Scientist: This site mixes exposed aromatic rings and prolines with charged side chains and open backbone groups. How does a minibinder cover the greasy parts while giving the polar ones partners to replace water? The target is a chitin-binding type-2 domain-containing protein from Opisthokonta.

Target sequence: MRSFNLFAVLSYSVLAVAFTCPKEDIMRTKCMGPKDCLYPNPDNCETFIHCEVNADGVSGRPTVKKCPADLLWNDEKKWCDWPRYSTCPPCSAE

Starting binder: SNNISAEVKLSEDGSLLQILIADNGKDYWIAFRKKNGKVTFEQDKDAGLSQKQIKEMKKIYKKIKKTDSEKEKKKLYKEILKVIKQ

Predicted starting complex, target first:
């Protein structure tokens, strides 16, 4: 039985982002600026989370985005940055 | 028409230019690097940019590296945005 890969892929897609987009940020900014609604992904510092505003205008859908090569998320600056300047915490062991 | 805004960060040594683009609430980044005399281009998703557009933006990035004027840099960032919208 070699179908386990299909289930793993579906599980990843459905449960990969547990982040809840903060409504206050969405209502204040409407995520219209390029640094609006960006957050760390604690599971992978080579990525970050961008929230897209839903049709209701007050909730958001989180999307994982990759940093440019060799860079890690810097949440203080809201940019991907060199690793020695990154503020992204390491992914938790376990 | 389209509303595009951007935030730009140039690294201290000018070897990395990152541009975060907001295009009607659709956000993406592009990046230019200079390493060993070569300029490369990256993006987080396909923005539909042609090779000609990328070459024009690389020329603009090289101009950004040559100037210390913040007013001139701001004009050059706007030129990059114009190339994206062509």

Colleague: Largely through the face of a sheet. The binder's E7, L20 and A22 lie against the target's P34, its K9 and Q18 against W79, and its W29, A31 and E42 against P68. All structures here are computed, and each change in binding is a model's prediction about the interface, with nothing measured.

Scientist: With that design as the baseline, what does Q18->H do in the binder's second strand?

Colleague: The modelled interface deteriorates sharply, and the binder has no reliable placement. Q18 rests against the target's W79 and hydrogen-bonds to the backbone of C80. Histidine is polar too, but its shorter, stiffer side chain probably cannot reproduce that geometry.

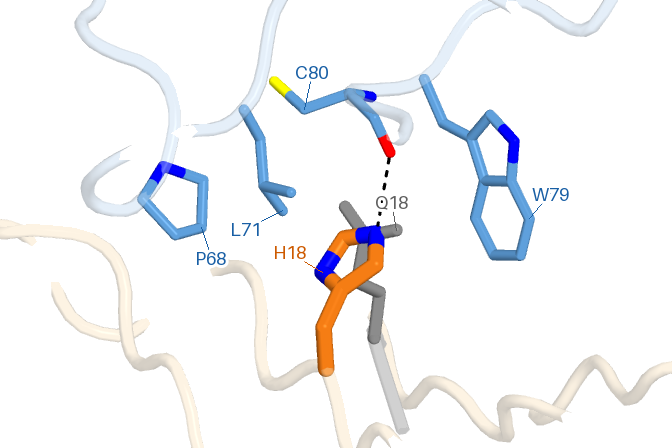
Q18->H near the target's P68, L71, W79 and C80, with the old side chain gray, the new one orange and target residues blue. Only one of the repeated predictions is pictured each time, with dashes for its possible hydrogen bonds; a bond that most other predictions lack is treated as absent in the text.

Scientist: What about K9->L in the first strand, together with Q18->A?

Colleague: The modelled interface deteriorates. The binder's K9 gives up the target's W79 and a salt bridge with D81, and the leucine meets L71 and W82. Alanine loses the C80 hydrogen bond and touches P68 as the binder shifts, loosening its hold on P34. The new contacts apparently don't compensate, though either replacement could be responsible.

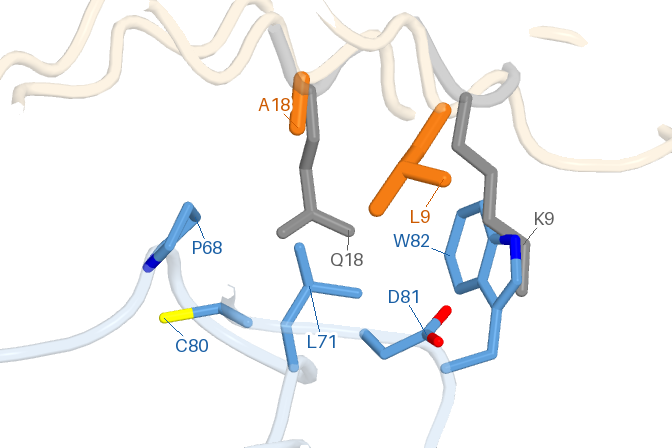
K9->L and Q18->A near the target's P68, L71, C80, D81 and W82, with the old binder laid onto the new pose.

Scientist: And E42->L in the fourth strand, with D44->W in the following loop?

Colleague: A large deterioration of the modelled interface follows, leaving the docking uncertain. In the baseline, the binder's E42 hydrogen-bonds to the backbone of the target's A69, and D44 forms a salt bridge with K65. Neither hydrophobic newcomer can stand in for a carboxylate, which may explain it.

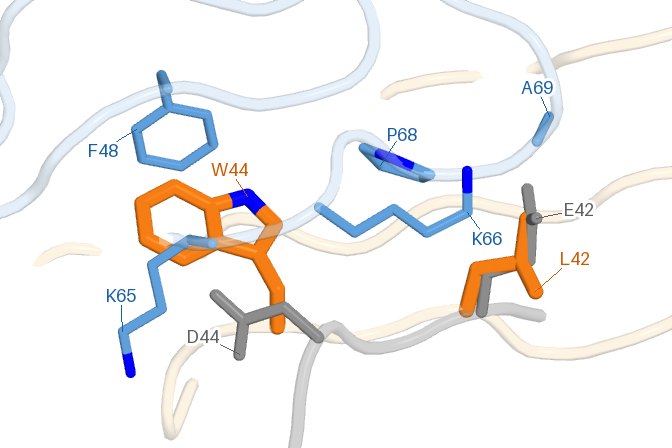
D44->W and E42->L beside the target's F48, K65, K66, P68 and A69.

Scientist: How does E7->W fare in the first strand?

Colleague: The modelled interface deteriorates badly, with no trustworthy arrangement of the two chains. The binder's E7 lies along the target's P34 and K35. Tryptophan often stacks well on proline, but I suspect it is too bulky here.

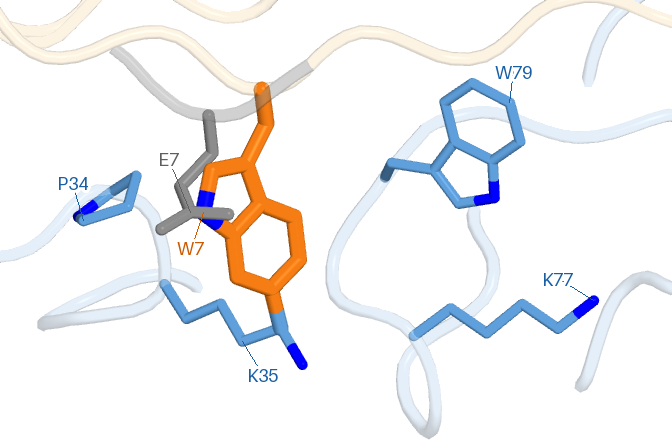
E7->W among the target's P34, K35, K77 and W79.

Scientist: Suppose we make D27->E in the third strand, plus E42->Q.

Colleague: Then the modelled interface deteriorates greatly. The binder's E27 keeps the aspartate's hydrogen bonds to the target's H50 and K65. Q42 still touches P68 but loses the bond to the A69 backbone. That loss is the visible suspect, although the longer acid at 27 could also contribute.

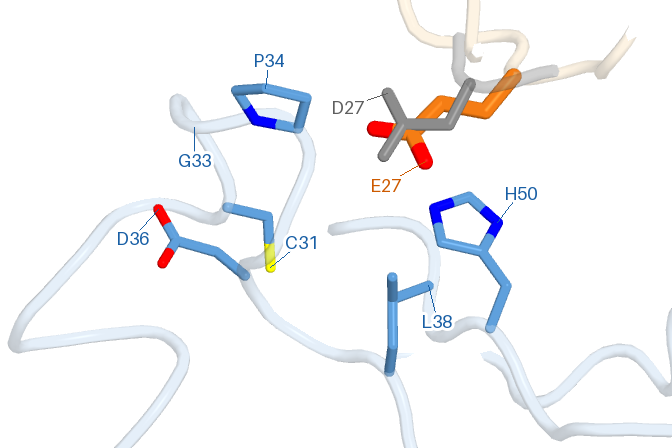
D27->E with the target's C31, G33, P34, D36, L38 and H50.

Scientist: What happens with A31->L, also in the third strand, and E42->K?

Colleague: The modelled interface deteriorates severely, and no dependable complex emerges. The binder's A31 and E42 both sit against the target's P68. Leucine may crowd that proline, while lysine reverses the charge and cannot accept a hydrogen bond from the A69 backbone.

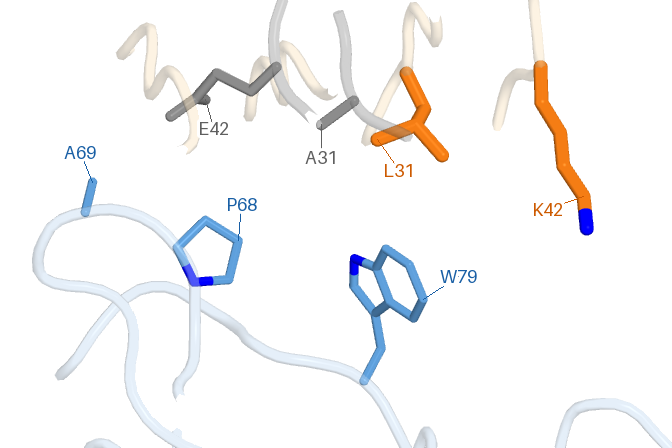
A31->L and E42->K near the target's P68, A69 and W79.

Scientist: And R33->E by itself, further along that strand?

Colleague: Here the modelled interface deteriorates steeply, and the binder's position is unresolved. Its R33 hydrogen-bonds to the backbone of the target's A69, presumably as a donor. Glutamate cannot donate, and it would bring negative charge near the target's D70.

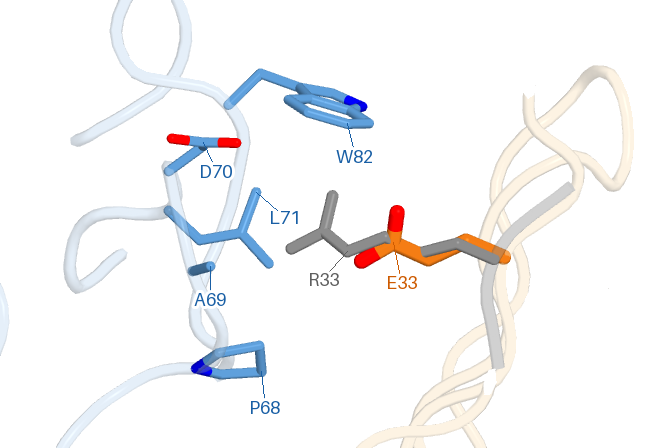
R33->E beside the target's P68, A69, D70, L71 and W82, with the variant laid onto the earlier design's pose.

Scientist: What if Q18->A is paired with E42->D?

Colleague: The modelled interface deteriorates. The binder's A18 again trades the target's W79 and C80 for P68, and D42 makes no lasting contact. The binder shifts, gaining a salt bridge from its R33 to the target's D70 but losing contacts around P34. Aspartate keeps the charge, so reach may matter at 42, though this design cannot separate the replacements.

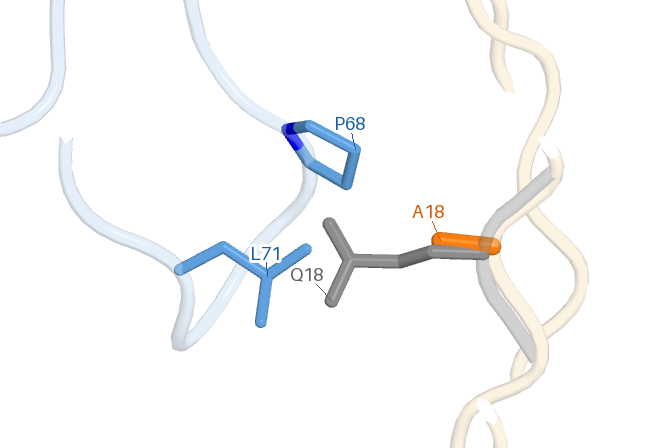
Q18->A near the target's P68 and L71, with the old binder laid onto the new pose.

Scientist: What does I19->F do in the second strand?

Colleague: It improves the modelled interface, and this design becomes the baseline. Either side chain only grazes the target's W79. Elsewhere, the binder's L20 gains contact with the target's K35, and its K45 no longer sits near the like-charged K65. The ring may adjust how the sheet sits, but its own contacts don't explain the gain.

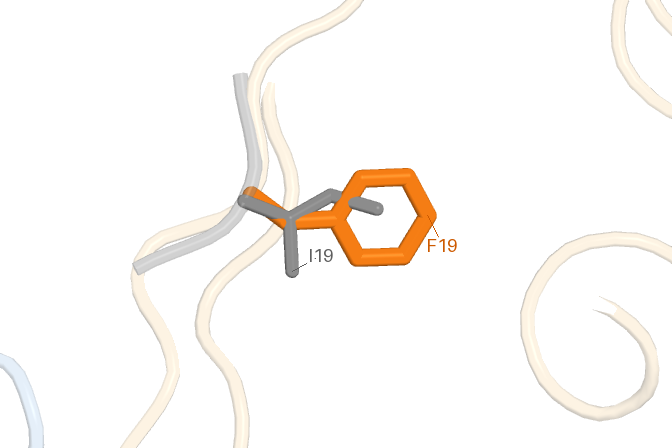
I19->F, with no target residue close enough to be drawn.

Scientist: On that baseline, how about A22->N in the second strand with D27->L?

Colleague: The modelled interface improves, so both are carried forward. The binder's A22 simply touches the target's G33 and P34, whereas asparagine also reaches M32 and hydrogen-bonds to the backbone of C31 and G33. Leucine at 27 gives up the hydrogen bond to the target's H50 but nestles among P34, F48, H50 and K65, keeping the main-chain bond to K65. The binder's S5 also gains a bond to the target's M32 backbone. An amide suits exposed backbone and leucine suits a cluster of rings, so either could help.

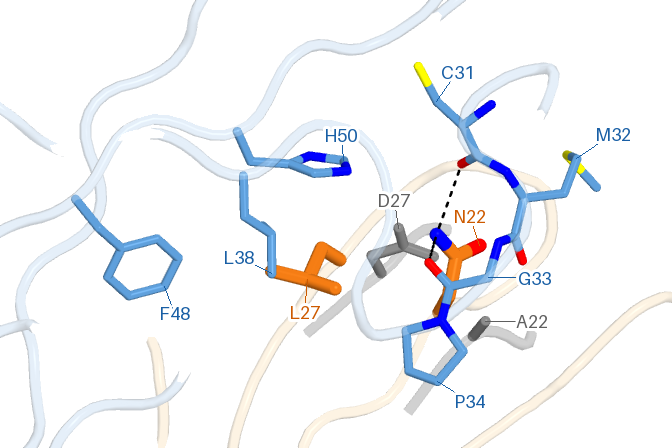
D27->L and A22->N among the target's C31, M32, G33, P34, L38, F48 and H50.

Scientist: And E7->A, with N24->T in the loop after the second strand?

Colleague: With those the modelled interface improves, and both join the baseline. The binder's A7 touches the target's P34, K35 and W79, just as glutamate does in the preceding design, so the acid seems dispensable. Position 24 only brushes the target's M32 either way. A small residue at 7 fits the tryptophan result, but the contacts don't show which replacement helps.

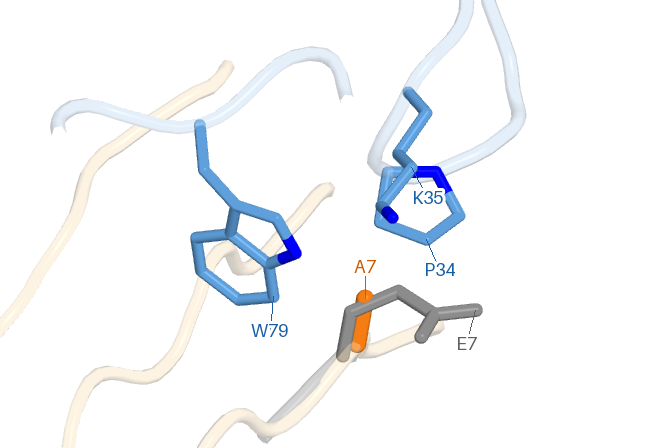
E7->A against the target's P34, K35 and W79.

Scientist: What about A31->M alone?

Colleague: The modelled interface deteriorates. Methionine keeps alanine's contact with the target's P68 and adds L71, but the binder's L27 loses its close fit against the target's K65. Extra bulk may prop the sheet away, which would also fit the design with leucine at 31.

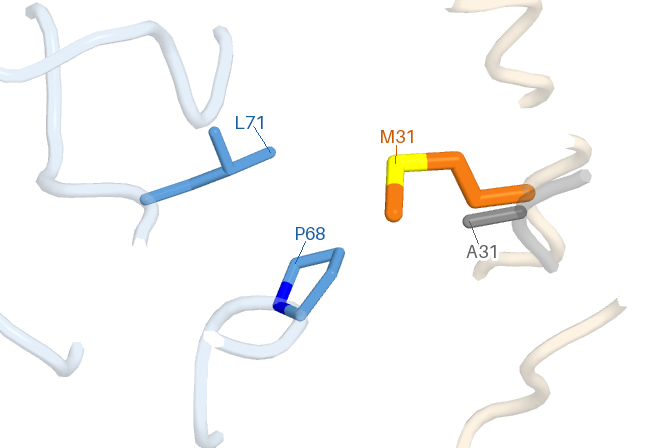
A31->M beside the target's P68 and L71.

Scientist: How does the binder take Q18->F with L27->A?

Colleague: There is a large deterioration in the modelled interface. The binder's F18 finds no stable partner, losing the target's W79 and C80. A27 keeps H50 and the main-chain bond to K65 but no longer reaches P34 or F48. The binder shifts, bringing its F19 against the target's W79 and C80, which apparently cannot make up for disturbing both areas.

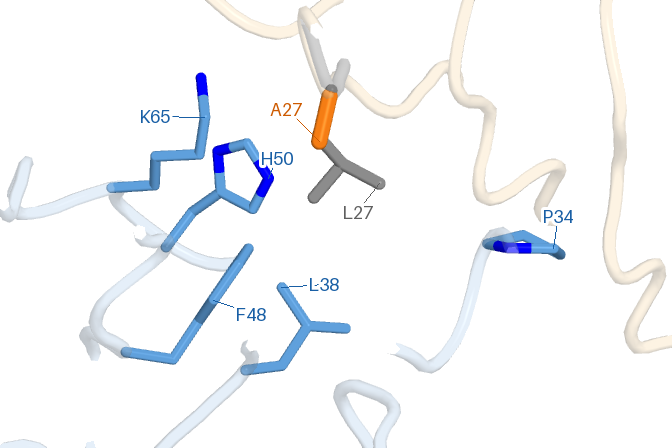
L27->A near the target's P34, L38, F48, H50 and K65.

Scientist: And G25->Y in the loop before the third strand, with L27->T?

Colleague: The modelled interface deteriorates. The binder's Y25 settles against the target's M32, which glycine only skims, but T27, like alanine, falls short of P34 and F48. The binder's N22 also loses its bond to the target's G33. The cause could be poorer coverage at 27, or a turn that needs glycine's flexibility.

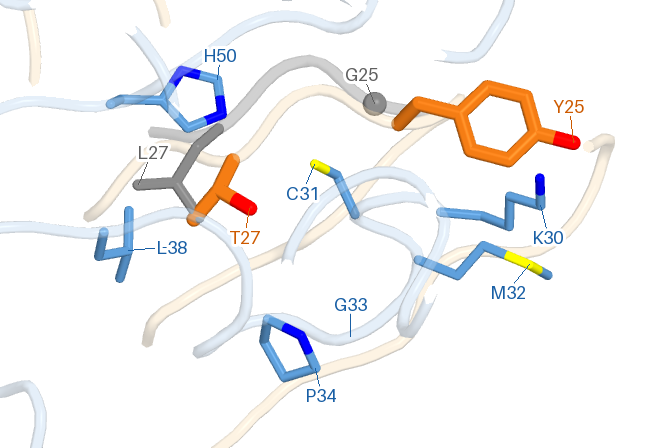
L27->T and G25->Y with the target's K30, C31, M32, G33, P34, L38 and H50.

Scientist: What does N22->T do?

Colleague: The modelled interface is essentially unchanged, and the baseline keeps asparagine. Threonine swaps the bonds to the target's C31 and G33 backbone for one to M32, and touches P34, while the binder's S5 loses its own M32 bond. This loop seems to accept different small polar partners.

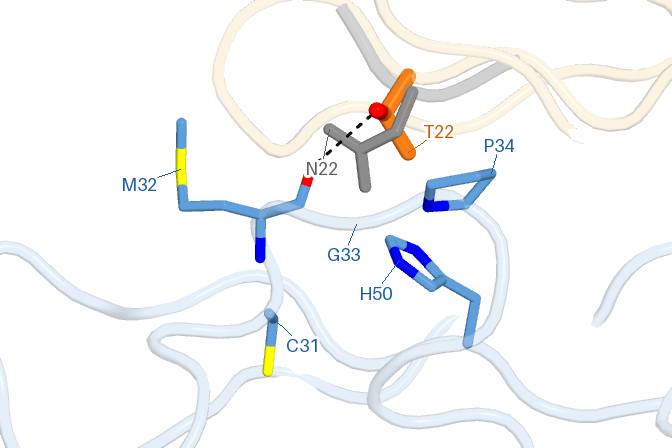
N22->T beside the target's C31, M32, G33, P34 and H50.

Scientist: And F19->R together with D44->R?

Colleague: The modelled interface deteriorates drastically, with no credible placement for the binder. Its D44 pairs with the target's K65, so arginine would turn attraction into repulsion. F19 hardly meets the target, but a charge there could disturb the binder's own packing. Either might account for the result.

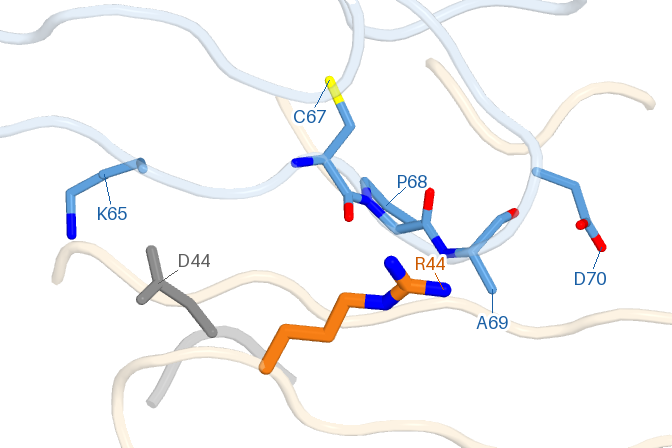
D44->R near the target's K65, C67, P68, A69 and D70, with the variant laid onto the earlier design's pose.

Scientist: Which design comes out best overall?

Colleague: The one carrying E7->A, I19->F, A22->N, N24->T and D27->L. Its modelled interface improves greatly over the start and is confidently predicted.

Final binder: SNNISAAVKLSEDGSLLQFLINDTGKLYWIAFRKKNGKVTFEQDKDAGLSQKQIKEMKKIYKKIKKTDSEKEKKKLYKEILKVIKQ

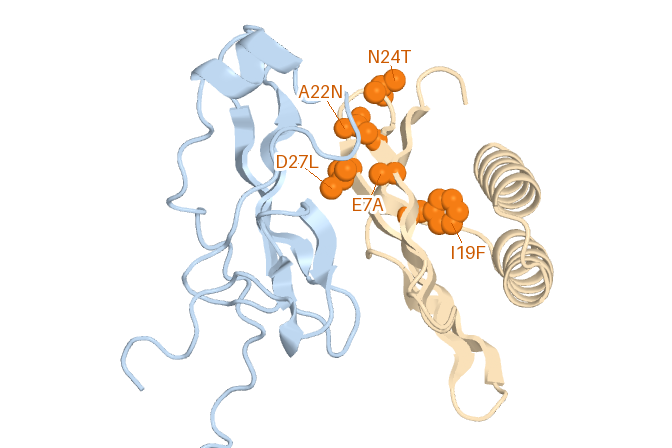
The whole final complex, with the target pale blue, the binder pale orange and side chains that differ from the start as orange spheres.

Scientist: So what does this target want from a binder?

Colleague: The predictions favor a close-lying sheet with polar groups matched to the target's backbone. That means binder Q18 for the target's C80, R33 and E42 for A69, and asparagine or threonine at 22 for the loop around M32. They favor leucine at binder position 27 among the target's P34, F48 and H50, small side chains at 7 and 31, and phenylalanine at 19, whose effect seems indirect.

The best design also keeps binder K9 paired with the target's D81, and D44 with K65. Its L16 covers the target's L71 and W82, and its W29 covers F48 and P68, though neither is varied here. The evidence at binder positions 9, 27, 42 and 44 comes only from paired replacements, so it is less certain. The predictions argue against bulk at 7 or 31, shrinking L27, reversing the charge at 33, 42 or 44, and giving up the backbone hydrogen bonds made by Q18 and E42.